The target, a phage protein or one domain of it: MKRHRQWHNDIKYTPRSYDNLLPYDISELLIAHRCKIKMSDDVLADKIGIYTWQLKALLERRILPNESVCKTIVNYLREVE

The starting binder, a nanobody (VHH) of 122 residues: QVQLVESGGGLVQAGGSLRLSCAASGFTLSIYAMAWFRRAPGKEREFVAAIIWSDGKTFYTDSVKGRFTISRDHAKNTVSLQMNSLRPEDTAVYYCAAEKTSGQRSQSDIYWGQGTRVTVSA

Predicted structure:
């Protein structure tokens, strides 16, 4: 499956469908987003609606997001897209 | 049937120590992080410490770093919180929590214990 119909990692403005994304895919999208922004982990975690320890664990690839955390990440990503 | 049971709360003087324990039954802990939260009178529940069961990585809120230590015991399926150099502001009901940390399906993403009271007198 193509990641994007236009191009990946450098596509800045192509809307994404978050339907059918696996927890791994959602986690990788969050990691990529983190690389583009300048806010602290505390501020980012608050904007997503998760605890800072969860964000840090996700960014370090120590955990995958559960269903509730997937929803909060997706909601955040849709808002800042 | 899953259950989290806290123990070890009590009254202690400032500067003292206390060890909380949380027994987990009915869990496959390898897909969970275990955490301690606390609620002081008139305040919202706040994060204290967490440990990812599978790799043992720990996290702490800034106000407890260097004083509190979270640990796990694989044989007993327990998580503990060693609280040293206690201060009156540590007074709260402490809750054990288990939050799923994988994409594996389960009945719920998070479970809470009933809490254990810690009172630190000046």
């Amino acid at each position: 499956m193509k990641r994007h119909r236009q191009w990946h990692n450098d596509i800045k403005y192509t809307p994404r469908s978050y339907d059918n994304l696996l927890p791994y895919d959602i986690s990788e999208l969050l990691i990529a987003h983190r690389c583009k922004i300048k806010m602290s982990d505390d501020v980012l975690a608050d904007k997503i609606g998760i605890y800072t320890w969860q964000l840090k664990a996700l960014l370090e690839r120590r955990i995958l997001p559960n269903e509730s955390v997937c929803k909060t990440i997706v909601n955040y990503l849709r808002e800042v897209e | 049937q899953v259950q989290l049971v806290e123990s070890g709360g009590g009254l202690v003087q400032a500067g003292g120590s206390l060890r909380l324990s949380c027994a987990a039954s009915g869990f496959t802990l390898s897909i969970y992080a275990m955490a301690w939260f606390r609620r002081a009178p008139g305040k919202e529940r706040e994060f204290v410490a967490a440990i990812i069961w599978s790799d043992g990585k720990t996290f702490y809120t800034d106000s407890v770093k260097g004083r509190f230590t979270i640990s796990r015991d694989h044989a007993k399926n327990t998580v503990s919180l060693q609280m040293n150099s206690l201060r009156p502001e540590d007074t709260a009901v402490y809750y054990c929590a288990a939050e799923k940390t994988s994409g594996q399906r389960s009945q719920s993403d998070i479970y809470w214990g009933q809490g254990t009271r810690v009172t630190v007198s000046a």

The site combined helix and loop surfaces of the target. At one end, the aromatic target residues Y51 and W53 lay against the nanobody's framework, CDR1 and CDR2. Target R62 and I63 met CDR2, and the stretch from I63 to S68 ran alongside CDR3, offering backbone groups as well as side chains. Residues are numbered sequentially along each chain, not by an antibody scheme.

All structures and outcomes here are a model's predictions, and none was verified by measurement.

## Step 1: T101N

With T101N in the starting binder's CDR3, predicted affinity fell sharply. T101 had rested against target I63 while its backbone hydrogen-bonded to that of target L64. The variant could not be placed reliably on the target. Asparagine lacks threonine's methyl group and β-branch, and its polar amide probably made a poor neighbour for I63. The start remained the working design.

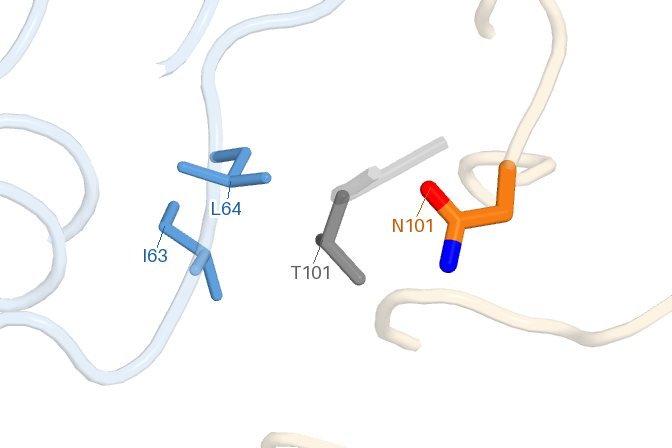
T101N laid onto the earlier pose, with the old side chain in gray, the new one in orange, and target I63 and L64 in blue. These views use one predicted model apiece and draw its polar contacts as dashes; the discussion ignores those that don't recur across predictions.

## Step 2: E99N

The CDR3 substitution E99N was expected to hurt badly and was set aside. Glutamate had formed hydrogen bonds with target Q54 and N66, whereas asparagine gave no dependable binding mode. The shorter side chain may have failed to reach those partners while offering little packing in exchange.

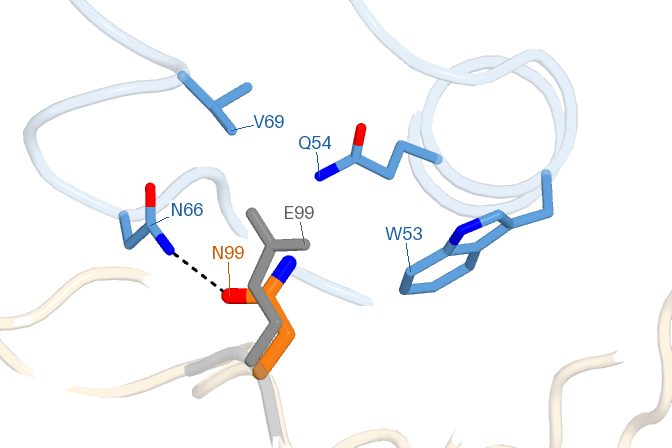
E99N with target W53, Q54, N66 and V69.

## Step 3: T101I

Computed binding went up with T101I, which entered the working design. Isoleucine preserved the contact with target I63 and the backbone pairing with target L64, although binder D109 lost a hydrogen bond to target S68. Isoleucine is β-branched like threonine but carries hydrocarbon in place of the hydroxyl, so it plausibly supported the same backbone shape while better matching the nonpolar I63.

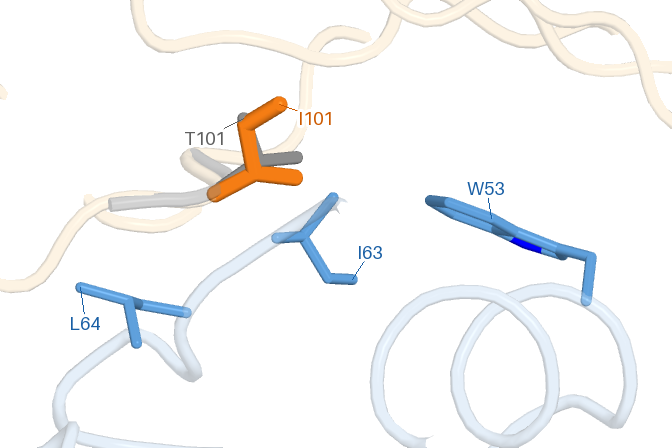
T101I beside target W53, I63 and L64.

## Step 4: I101R

Placing arginine at the same position, I101R, lowered predicted affinity steeply. Where isoleucine had met target I63 and paired with the L64 backbone, the model no longer found a credible complex. Together with the asparagine result, this suggested a preference for a compact, branched side chain with nonpolar surface. I101 stayed.

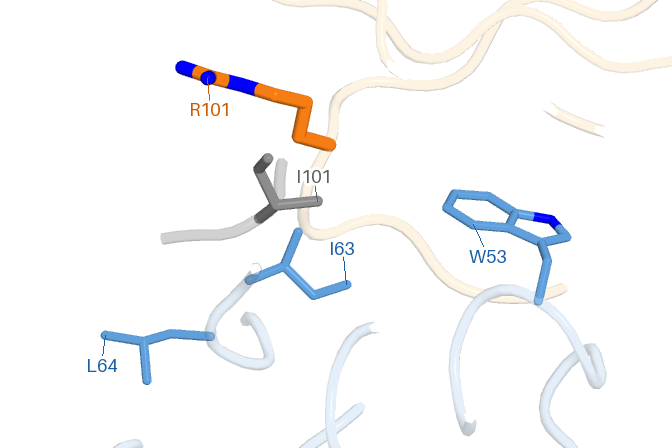
I101R beside target W53, I63 and L64.

## Step 5: K100N

Predicted affinity rose with K100N in CDR3, and the substitution was carried forward. Lysine had lain against target N66 and made a backbone hydrogen bond with it; asparagine kept only the bond. The gains appeared elsewhere: binder E99 now touched target W53, and binder D109 settled against target E67 and hydrogen-bonded to its backbone. The benefit may therefore have been indirect, with asparagine letting the surrounding loop sit more closely.

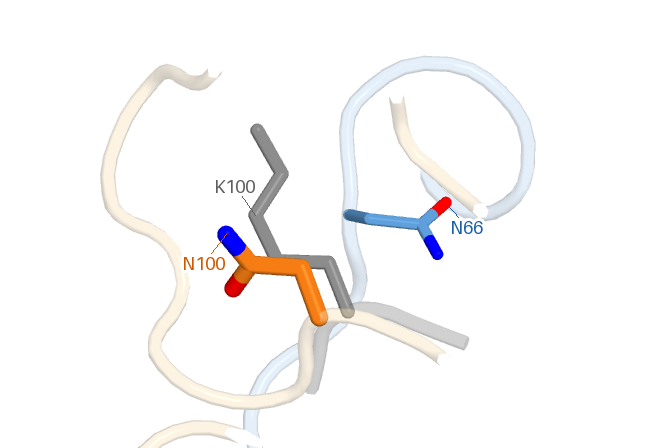
K100N next to target N66.

## Step 6: K57S

In CDR2, K57S brought computed binding down. Lysine had lain along target R62 despite their shared positive charge, and serine replaced that arrangement with a hydrogen bond to R62. Trading a repulsion for a hydrogen bond looks favourable, but the packing of lysine's long chain was apparently worth more, perhaps because nearby binder D55 offset the charge. The working design kept K57.

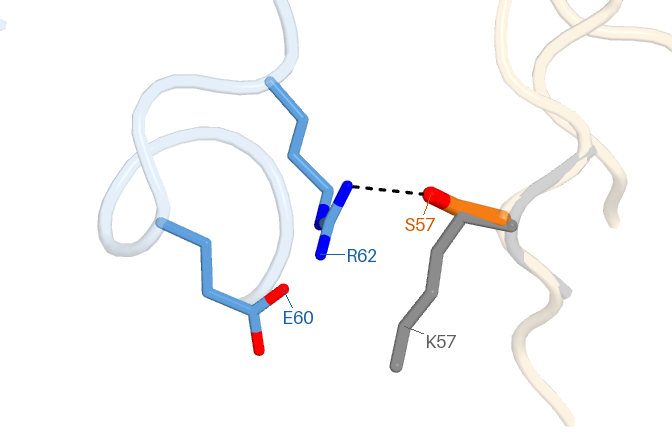
K57S with target E60 and R62.

## Step 7: D55W

A large fall in predicted affinity followed D55W, also in CDR2. Aspartate had formed a salt bridge with target R62, and with tryptophan the binder's placement became uncertain. Losing the negative charge near target R62 and binder K57 was a likely cause, though the bulk of the indole could also have contributed. D55 was retained.

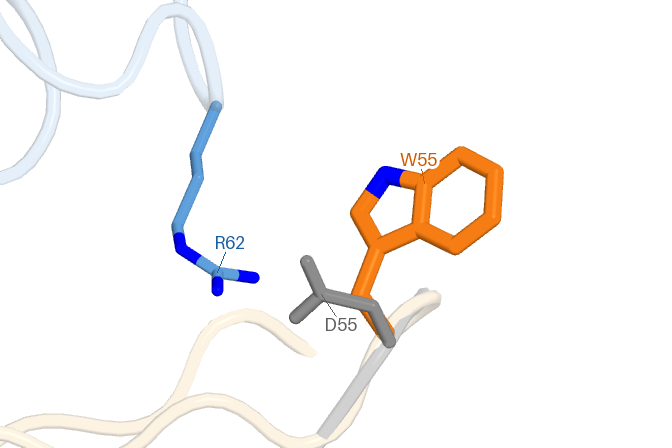
D55W laid onto the earlier pose, beside target R62.

## Step 8: E99F

E99F in CDR3 was expected to help, and it joined I101 and N100 in the working design. Glutamate had touched target W53 and hydrogen-bonded to Q54 and N66. Phenylalanine gave up those bonds and packed against target Y51, W53 and Q54, while binder F47 lost its contact with Y51. Filling the space beside the target's aromatic rings seemed to matter more than polar bonding, which would also explain why the small asparagine had fared poorly here.

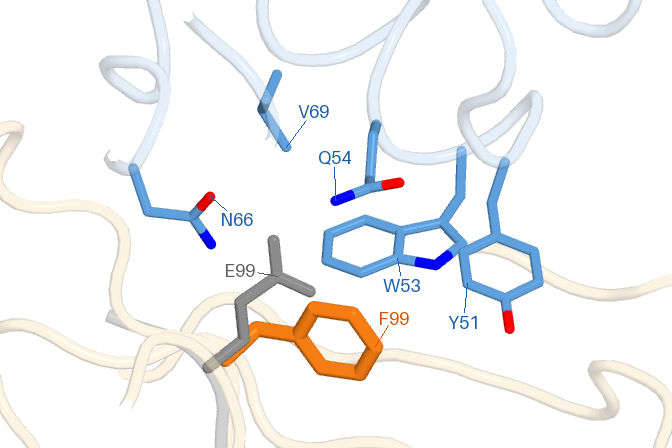
E99F among target Y51, W53, Q54, N66 and V69.

## Step 9: F59K

Computed binding dropped heavily when CDR2 received F59K. In the working design, the phenylalanine ring covered target W53, K56 and A57; the lysine variant had no trustworthy docked position. The substitution removed a broad nonpolar face and would have brought a positive charge near target K56, and either could account for the loss. F59 was kept.

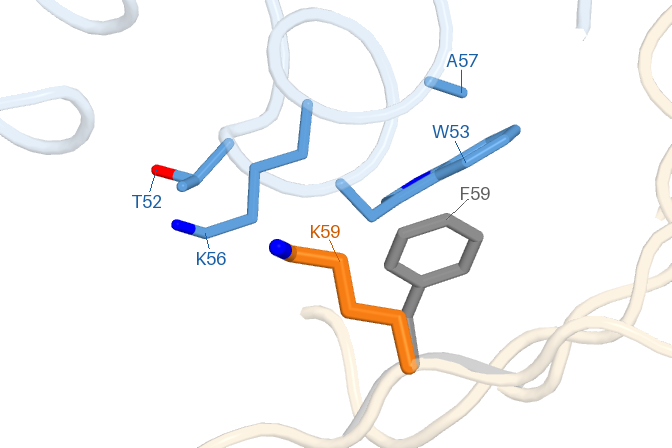
F59K laid onto the earlier pose, with target T52, W53, K56 and A57.

## Step 10: G103M

G103M, further along CDR3, cut predicted affinity greatly and was not adopted. Glycine had only grazed target P23, L64 and P65. Methionine made a fuller contact with L64, but hydrogen bonds involving the backbone disappeared between binder N100 and target N66, binder I101 and target L64, and binder D109 and target E67. Making room for the side chain probably pulled the loop out of alignment.

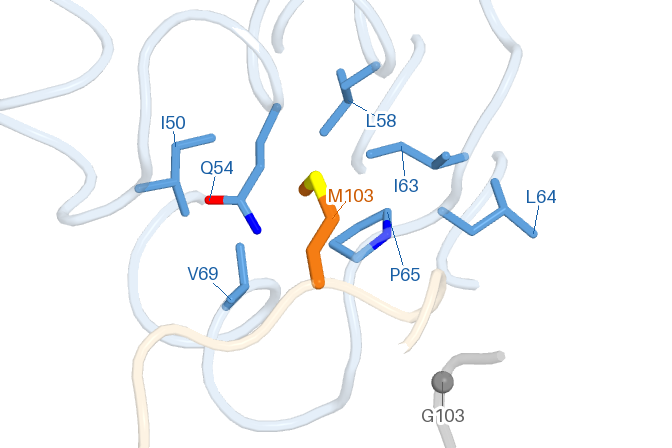
G103M with the old binder laid onto the new pose, among target residues including I63, L64 and P65.

## Step 11: G103W

Tryptophan at that position, G103W, was expected to hurt severely. The ring reached target P23, which glycine had scarcely met, but binder I101 lost its backbone pairing with target L64. Binder F99 also came away from target Q54, and binder D109 no longer packed against target N66. A local contact again seemed to come at the expense of the wider loop, and G103 stayed.

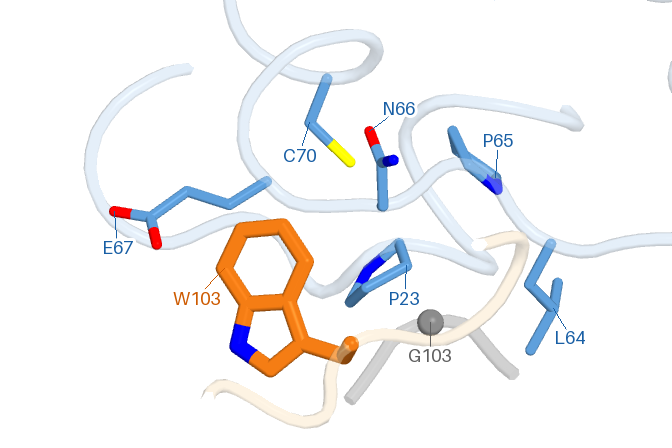
G103W with target P23, L64, P65, N66, E67 and C70.

## Step 12: G103R

With G103R, computed binding went down, though less than with methionine or tryptophan. Arginine leaned on target P23, and no other contact was lost, so the contacts alone did not explain the decline. Glycine may have allowed a backbone conformation that is costly for residues with side chains. The working design was unchanged.

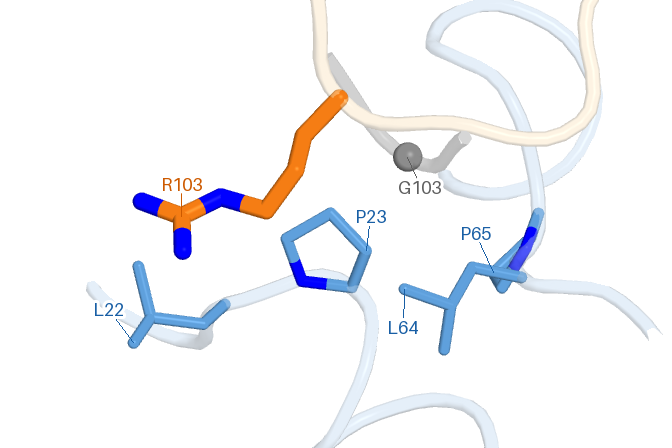
G103R near target L22, P23, L64 and P65.

## Step 13: N100T

Predicted affinity fell with N100T in CDR3. The backbone hydrogen bond to target N66 vanished, threonine found no lasting partner, and the binder shifted. Binder Y32 gained contacts with target W53, Q54 and I63, but binder I52 left target R62, and binder I101 lost its hold on target I63 and L64. A β-branch at position 100 may have reshaped the loop, at a cost the new contacts did not repay. N100 was retained.

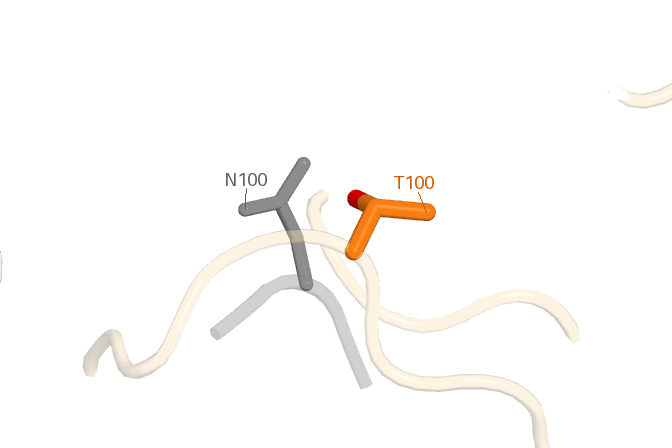
N100T with the old binder laid onto the new pose and no target residue near enough to be drawn.

## Step 14: N100E

N100E sent computed binding far down and was discarded. Glutamate kept the backbone hydrogen bond to target N66, yet the binder moved, and its D109 lost both its packing against N66 and its bonds to the backbone of target E67 and S68. An added negative charge in the region of binder D109 and target E67 could have unsettled that end of the interface.

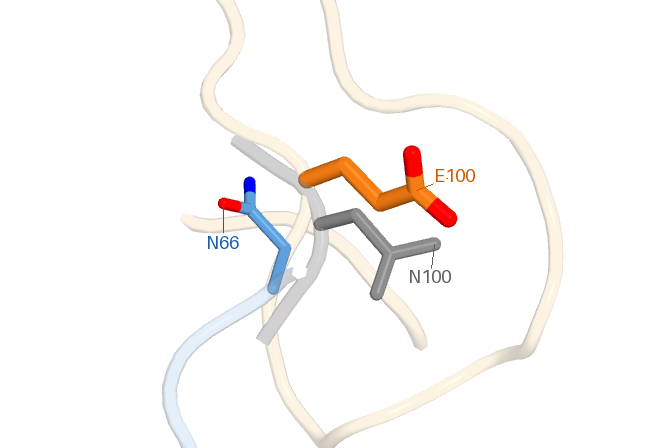
N100E next to target N66.

## Step 15: D109Q

Near the end of CDR3, D109Q produced a steep fall in predicted affinity. In the working design, aspartate nestled against target N66 and E67, hydrogen-bonded to the backbone of E67 and S68, and had regained its other bond to S68. Glutamine left the model without a convincing complex. A short carboxylate suits the exposed backbone NH groups at the start of a helix, and that fit probably outweighed the like charge of target E67. D109 stayed.

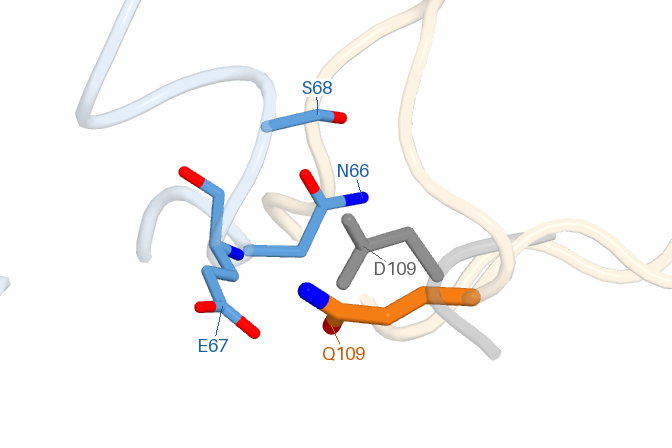
D109Q laid onto the earlier pose, with target N66, E67 and S68.

## Step 16: G103Y

The CDR3 substitution G103Y was expected to hurt, so glycine was kept. Tyrosine rested on target P23 and binder N100 gained contact with target N66, but binder D109 lost its bond to the backbone of target E67. Because tyrosine cost less than the smaller methionine, size alone did not order the results here. Every replacement nevertheless trailed glycine, consistent with a need for its flexibility or its lack of a side chain.

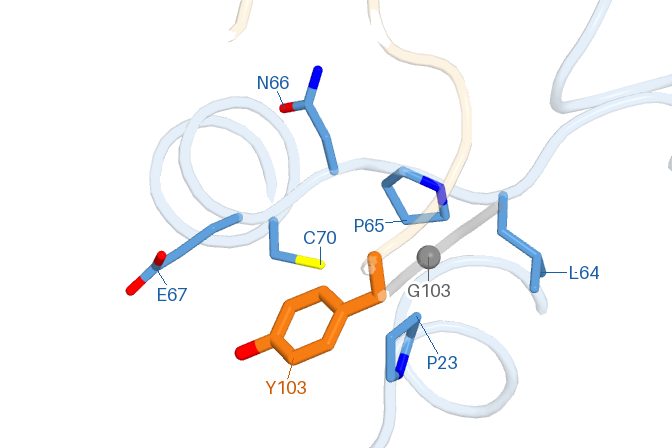
G103Y with target P23, L64, P65, N66, E67 and C70.

## Step 17: D109L

Computed binding went down sharply with D109L, which was not taken forward. Leucine held no consistent contact where aspartate had engaged target N66, E67 and S68. It resembles aspartate in length and branching, but its side chain cannot accept hydrogen bonds, which pointed to the carboxylate as the important feature.

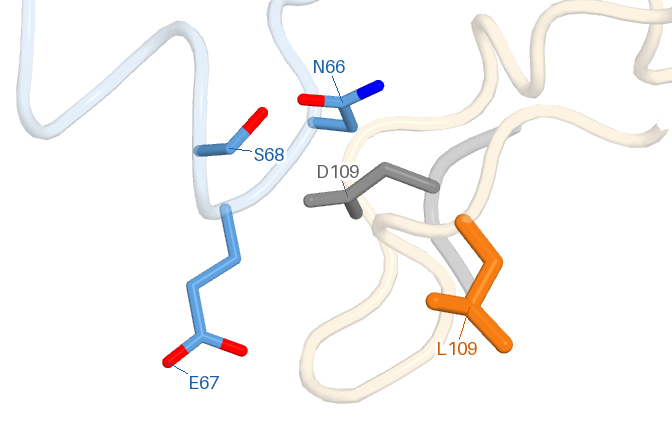
D109L with target N66, E67 and S68.

## Step 18: N100Q

Lengthening the CDR3 amide by a methylene, N100Q, lowered predicted affinity. The backbone hydrogen bond to target N66 survived, but binder D109 lost its bonds to the backbone of target E67 and S68. Glutamate had disturbed the same bonds with a larger penalty, suggesting that extra length was unhelpful and that negative charge compounded it. N100 remained.

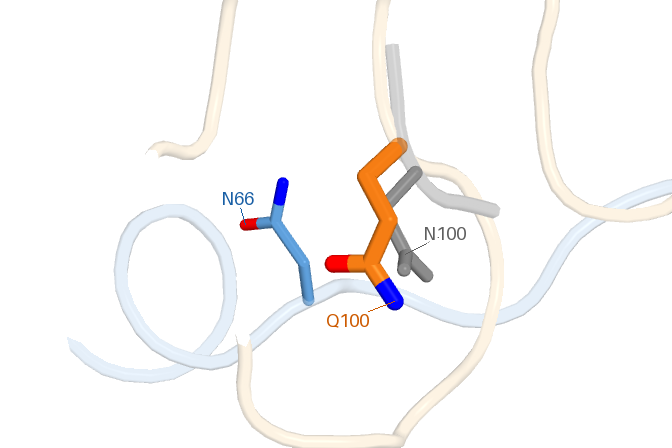
N100Q next to target N66.

## The resulting design

The best design of the series was the working design from step 8: QVQLVESGGGLVQAGGSLRLSCAASGFTLSIYAMAWFRRAPGKEREFVAAIIWSDGKTFYTDSVKGRFTISRDHAKNTVSLQMNSLRPEDTAVYYCAAFNISGQRSQSDIYWGQGTRVTVSA

It carried T101I, K100N and E99F, all in CDR3. Its predicted affinity was far above that of the start, and its interface was modelled with confidence.

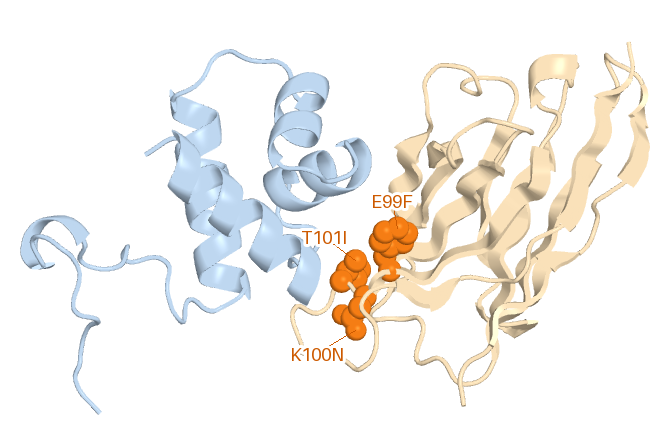
The whole final complex, with the target in pale blue, the binder in pale orange, and the substituted side chains F99, N100 and I101 as orange spheres.

## What this target wants

The predictions favoured nonpolar cover for target Y51 and W53, supplied by aromatic rings at binder positions 59 and 99 and by the surrounding A33, F37, F47 and A50, which were not varied. Target I63 was best met by a branched hydrophobic residue at binder position 101. At target R62, the preferred arrangement combined the salt bridge from binder D55 with packing from I52 and K57.

The predictions also favoured a CDR3 that kept its hydrogen bonds along target L64 to S68. On the binder, that meant asparagine at 100, glycine at 103 and aspartate at 109, with the backbone of I101 paired to target L64.

The binder changes to avoid were strongly polar or charged residues at 101, a short amide at 99, lysine at 59, serine at 57, longer or β-branched residues at 100, large side chains at 103, and loss of the carboxylate at 55 or 109. Neither removing a like-charge pairing nor adding a local contact was enough to raise predicted affinity when existing packing or backbone hydrogen bonds along the CDR2 and CDR3 loops were given up for it.